Client: What surface does this antibody Fv cover on its target, an arsenate reductase (glutaredoxin) from Alphaproteobacteria?

Target sequence: MIIIYHNNRCSKSRHCLDLLKESKSDYKIIEYLKDELSTYAIKDIINKLEGNIKDVIRVNEKEIKGLKVDLENKDAIVDMISMYKICLQRPIIYVNKKYVICRPPEKVLQFIKK

Starting design: VH: QVQLKESGPGLVAPSQSLSITCTVSGFSLTEYVVNWVRQPPGKGLEWLGMIGPSGLTGYNSALKSRLSISKDNSKSQVFLKMNSLHTDDTARYYCARMDNYPLAYWGQGTTLTVSS VL: DIQMTQSPASLSASVGETVTITCRASGNVYGDVAWYQQKQGKSPQLLVYYASNLADGVPSRFSGSGSGTQYSLKINSLQPEDFGSYYCQHSLLPEFTFGGGTKLEIK

Consultant: The heavy chain lies across a helical face carrying the target's Asp79, Ser82 and Met83, and reaches Thr39 and Lys85. The light chain covers neighboring ground around Arg9, Leu33, Glu63 and Tyr84. Numbering runs sequentially along each chain, without an antibody scheme. All structures and interface effects discussed here are computed, not measured.

Client: What does heavy-chain G52A + P53G do in CDR-H2?

Consultant: It is predicted to weaken binding greatly. Gly52 only grazes the target's Asp79 and Met83, while Pro53 rests against Thr39, Asp79 and Ser82. The variant has no reliable placement. An added methyl may crowd the loop, or losing proline may loosen it, but the pair cannot be separated.

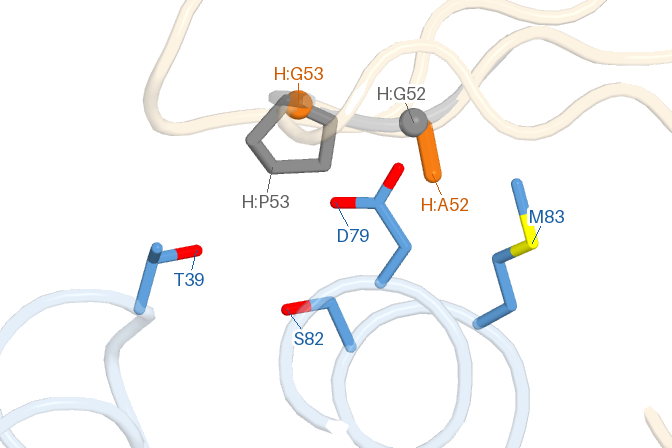
Heavy-chain G52A + P53G is laid onto the baseline pose near Thr39, Asp79, Ser82 and Met83, with old side chains gray, new ones orange and target residues blue. Only one of the repeated predictions is pictured each time, with dashes for its possible hydrogen bonds; the description keeps to bonds found in a majority of the models.

Client: And heavy-chain V33T, in CDR-H1?

Consultant: The calculation strongly disfavors it. Val33 sits against the target's Ser82 and Met83, and with threonine no dependable pose emerges. The two side chains are similar in shape, so the likely cost is a hydroxyl in a spot suited to a methyl.

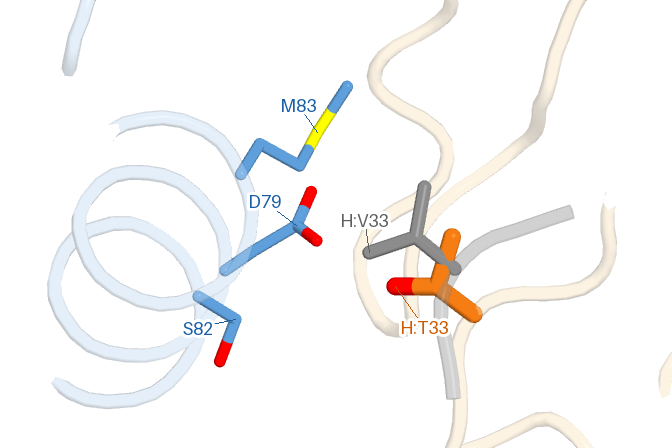
Heavy-chain V33T is shown with the target's Asp79, Ser82 and Met83.

Client: How does light-chain L93W fare in CDR-L3?

Consultant: It is predicted to bind more tightly and becomes the baseline. Leucine touches the target's Glu63 and Tyr84, whereas tryptophan lies against Leu67 and Tyr84. Light-chain Phe96 also gains contact with Tyr84. Better engagement of this hydrophobic patch probably explains the gain.

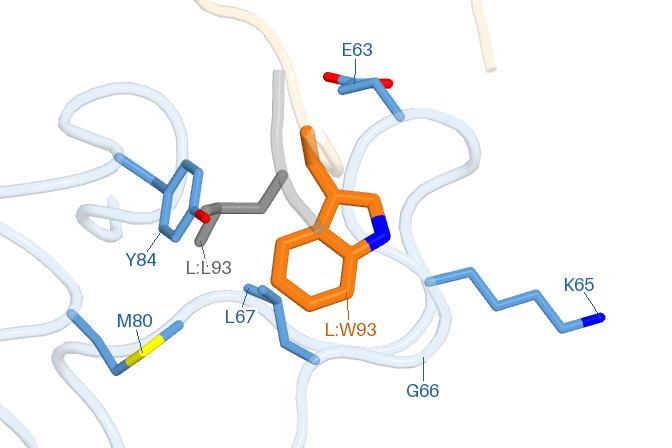
Light-chain L93W appears among the target's Glu63, Leu67, Met80 and Tyr84.

Client: What about light-chain Y30R, in CDR-L1?

Consultant: Predicted binding is about the same, so the baseline stands. Tyr30 contacts the target's Arg9 and Glu63, with a backbone hydrogen bond to Arg9. Arginine trades these for a salt bridge to Glu63, and light-chain Trp93 gains a hydrogen bond to the Glu63 backbone. However, the new positive charge lies near the target's Arg58, which may cancel the benefit.

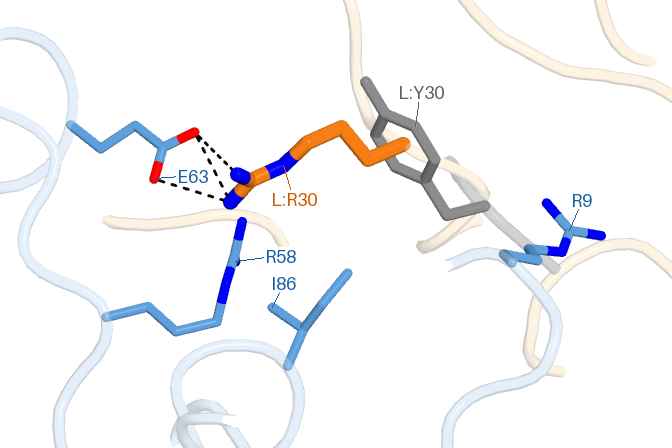
Light-chain Y30R is drawn with the target's Arg9, Arg58, Glu63 and Ile86.

Client: What happens with heavy-chain S54D in CDR-H2?

Consultant: Binding is predicted to weaken sharply. Ser54 touches the target's Asp75 and hydrogen-bonds through its backbone to Asp79. The variant cannot be placed with confidence, plausibly because it brings a carboxylate up to an already acidic stretch.

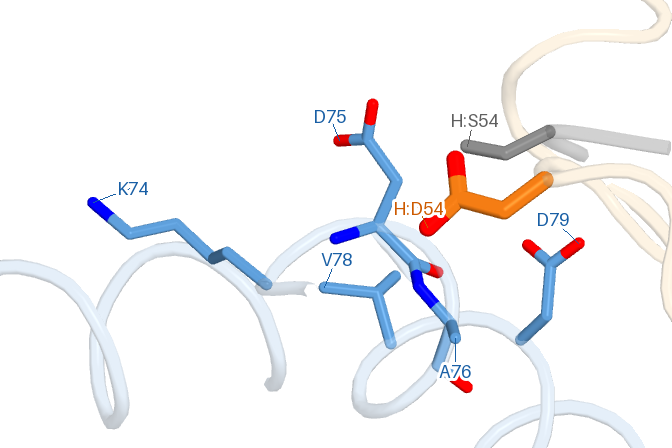
Heavy-chain S54D is laid onto the baseline pose near the target's Asp75, Val78 and Asp79.

Client: And heavy-chain V33F + S54L together?

Consultant: The pair is disfavored by the calculation. Leu54 keeps the backbone bond and lies along the target's Asp75, Val78 and Asp79. Phe33 retains Met83 but exchanges Ser82 for Asp79. The pose shifts: heavy-chain Pro53 leaves Asp79 and Ser82, heavy-chain Met50 leaves Tyr84, and light-chain Asp32 approaches the like-charged Glu63. Phe33 may be too bulky, though neither mutation is isolated.

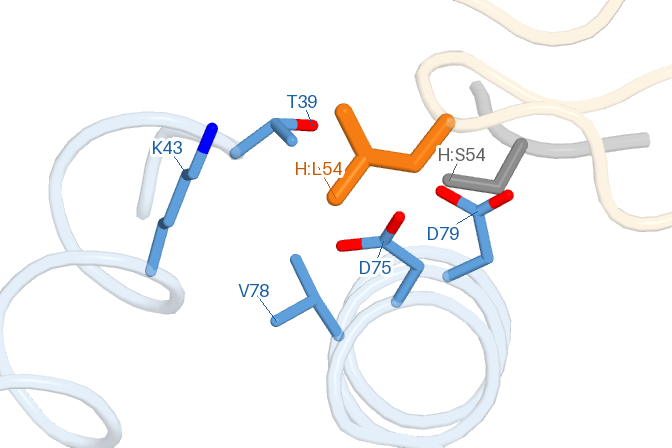
Heavy-chain S54L is shown with the target's Lys43, Asp75, Val78 and Asp79.

Client: What does light-chain G31L do in CDR-L1?

Consultant: It leaves predicted binding essentially unchanged and is not kept. Glycine hardly reaches the target's Arg9, while leucine leans against it. Contact with such a flexible, charged side chain may be worth little.

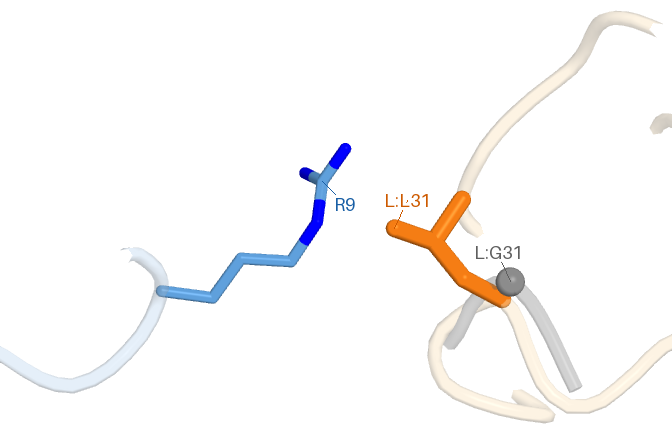
Light-chain G31L is shown beside the target's Arg9.

Client: How about light-chain Y30W?

Consultant: The calculation has no real preference, so tyrosine stays. Tryptophan preserves the backbone bond to the target's Arg9 and the contact with Glu63, but loses the side-chain contact with Arg9. The larger ring seems to find nothing extra.

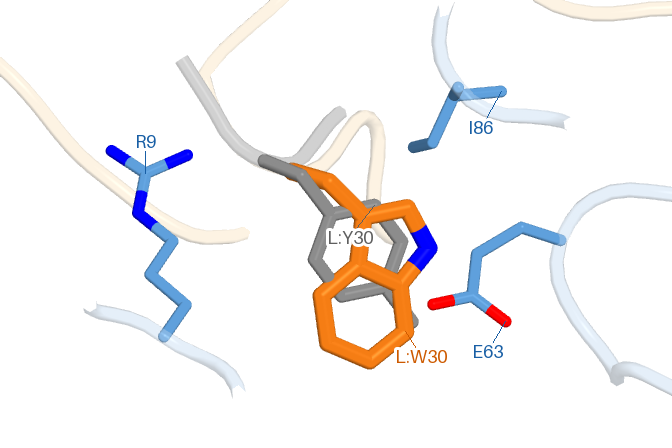
Light-chain Y30W appears with the target's Arg9, Glu63 and Ile86.

Client: And heavy-chain N100S + light-chain Y30L?

Consultant: Predicted binding holds level, and neither is adopted. In CDR-H3, serine does what asparagine does, touching the target's Glu36 and hydrogen-bonding to the Leu37 backbone. Leu30 gives up Arg9 and Glu63 and settles against Ile86, suggesting that the tyrosine's contacts are replaceable.

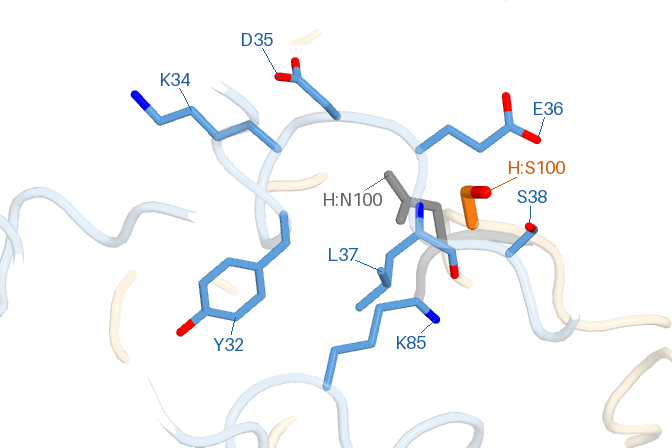
Heavy-chain N100S is drawn with the target's Asp35, Glu36, Leu37 and Lys85.

Client: What comes of heavy-chain S54K + light-chain Y49F?

Consultant: This variant is predicted to bind far more weakly. In the baseline, Ser54 meets the target's Asp75 and Asp79, while framework Tyr49 just brushes Lys34. No trustworthy pose remains. Lysine might seem to suit the aspartates, but the target's Lys43 is also nearby, and burying a charge is costly. That makes Lys54 the likelier cause, without clearing Phe49.

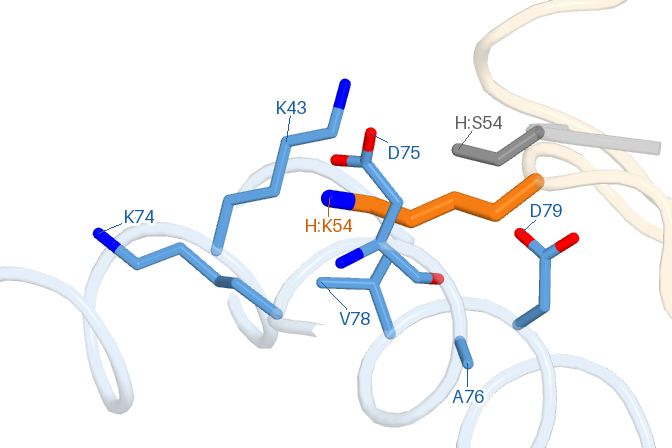
Heavy-chain S54K is laid onto the baseline pose near the target's Lys43, Asp75, Val78 and Asp79.

Client: What about heavy-chain Y101F + light-chain N53L?

Consultant: The predicted effect is negligible, and the baseline stays. Tyr101 in CDR-H3 touches the target's Leu33 and Lys85 and hydrogen-bonds to the Ile86 backbone; phenylalanine, lacking the hydroxyl, holds no lasting contact. In CDR-L2, leucine rests on Lys34, which asparagine only skims. Heavy-chain Asn100 also picks up Lys85, and light-chain Trp93 picks up Met80, so gains may offset losses.

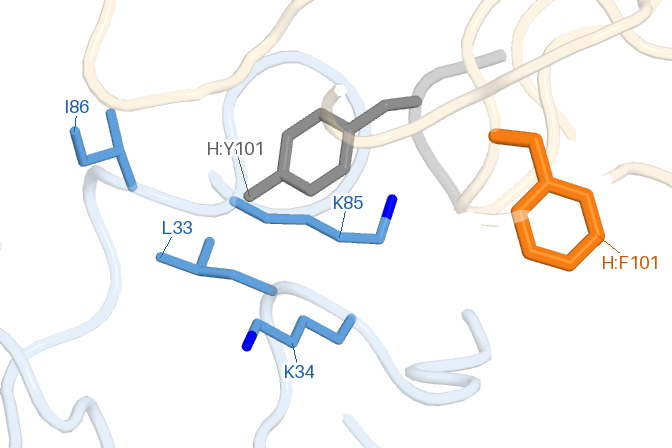
Heavy-chain Y101F is shown with the target's Leu33, Lys34, Lys85 and Ile86.

Client: And light-chain N53K?

Consultant: It is predicted to weaken binding and is set aside. Lysine replaces a faint contact with the target's Lys34 with a salt bridge to Asp35, so the contacts alone do not explain the loss. Repulsion from Lys34 is one possibility.

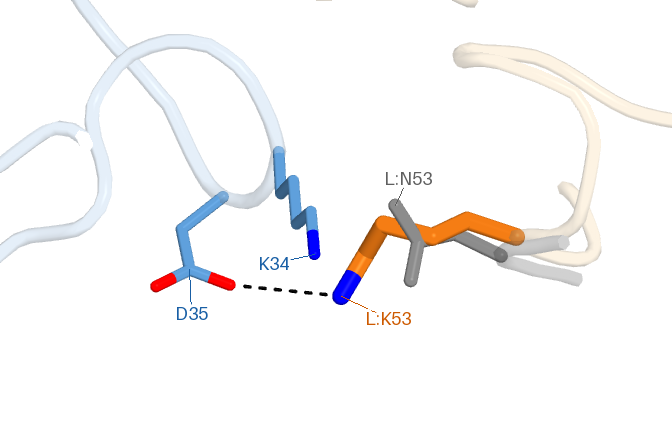
Light-chain N53K appears beside the target's Lys34 and Asp35.

Client: What does heavy-chain G55P do in CDR-H2?

Consultant: It is heavily disfavored by the calculation. The Gly55 backbone hydrogen-bonds to the target's Asp79, and the variant finds no convincing pose. Proline has no amide hydrogen to donate and restricts the backbone, so it probably disrupts both the bond and the turn.

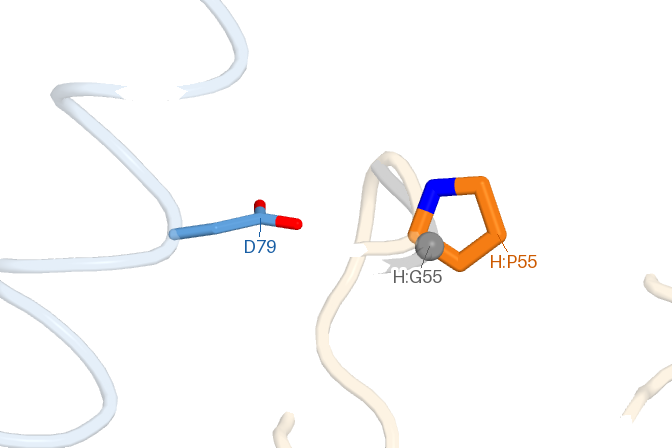
Heavy-chain G55P is shown with the target's Asp79.

Client: How does heavy-chain S54F fare?

Consultant: It is predicted to strengthen binding and becomes the baseline. Phenylalanine keeps the backbone bond to the target's Asp79 and extends serine's contact with Asp75 across Lys43, Val78 and Asp79. An uncharged ring can plausibly cover valine and the carbon portions of the charged side chains. Heavy-chain Pro53 loses Asp79 and Ser82, but light-chain Asn53 gains Lys34, and light-chain Trp93 gains Met80 and a hydrogen bond to the Lys65 backbone.

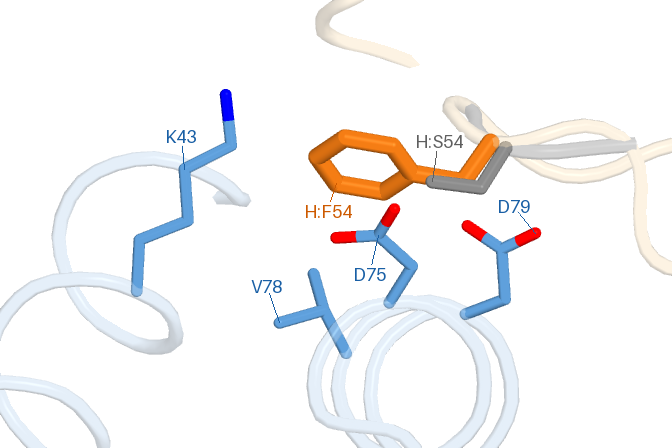
Heavy-chain S54F is drawn with the target's Lys43, Asp75, Val78 and Asp79.

Client: And light-chain Y30E + W93L?

Consultant: The calculation favors the pair, and both carry forward. Glu30 gives up tyrosine's contacts with the target's Arg9, Glu63 and Ile86 for a salt bridge to Arg58. Position 93 returns to leucine, losing Ile64, Gly66 and the Lys65 bond, keeping Leu67, Met80 and Tyr84, and adding Val59 and Cys87. That is a more hydrophobic setting than the starting leucine has. Elsewhere, heavy-chain Pro53 regains Ser82, heavy-chain Leu56 reaches Val69, and light-chain Tyr50 hydrogen-bonds to Asn7. The mutations may cooperate, and neither can take sole credit.

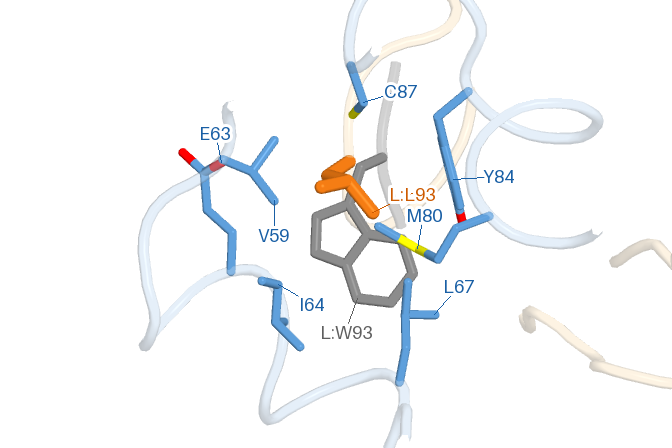
Light-chain W93L appears among the target's Val59, Leu67, Met80, Tyr84 and Cys87.

Client: What about heavy-chain E31D, in CDR-H1?

Consultant: Predicted binding barely moves, so glutamate stays. Either residue hydrogen-bonds to the target's Thr39 through its backbone, which likely makes side-chain length unimportant.

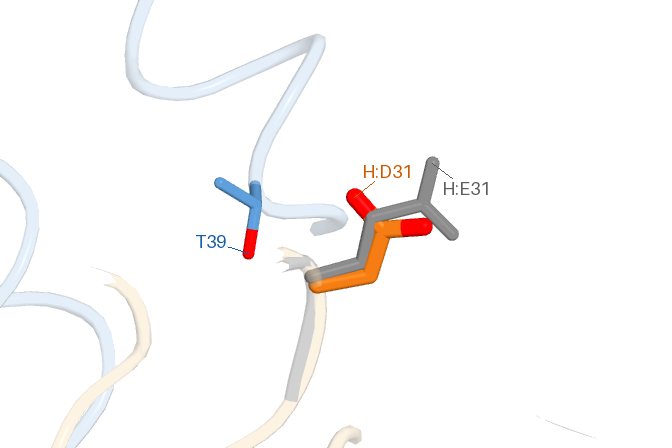
Heavy-chain E31D is shown beside the target's Thr39.

Client: Which design comes out best overall?

Consultant: The one carrying heavy-chain S54F and light-chain Y30E, with light-chain position 93 back at leucine. It has a confidently modelled interface and is predicted to bind much more tightly than the starting design.

Final design: VH: QVQLKESGPGLVAPSQSLSITCTVSGFSLTEYVVNWVRQPPGKGLEWLGMIGPFGLTGYNSALKSRLSISKDNSKSQVFLKMNSLHTDDTARYYCARMDNYPLAYWGQGTTLTVSS VL: DIQMTQSPASLSASVGETVTITCRASGNVEGDVAWYQQKQGKSPQLLVYYASNLADGVPSRFSGSGSGTQYSLKINSLQPEDFGSYYCQHSLLPEFTFGGGTKLEIK

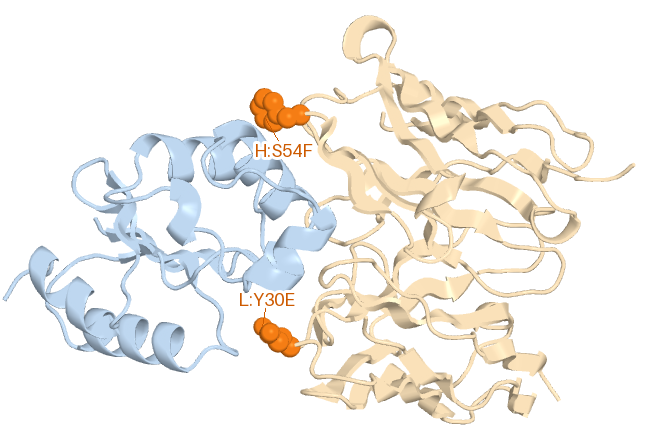
The whole final complex shows the target in pale blue and the binder in pale orange, with side chains that differ from the start as orange spheres.

Client: So what does this target want from a binder?

Consultant: The predictions favor a heavy chain whose backbone at positions 54 to 56 hydrogen-bonds to the target's Asp79. They favor an aromatic ring at 54 over Lys43 and Val78, and nonpolar Val33, Met50, Leu56 and Met98 around Met83. On the light chain, they favor a hydrophobic residue at 93 against the target's Leu67, Met80 and Tyr84, with leucine doing best when paired with Glu30 facing Arg58.

On the heavy chain, they disfavor threonine at 33, proline at 55, changing Gly52 and Pro53 together, and the variants with a charge at 54 or with Phe33. Lysine at light-chain 53 is also disfavored despite its salt bridge, and extra bulk beside the target's Arg9 brings no predicted gain.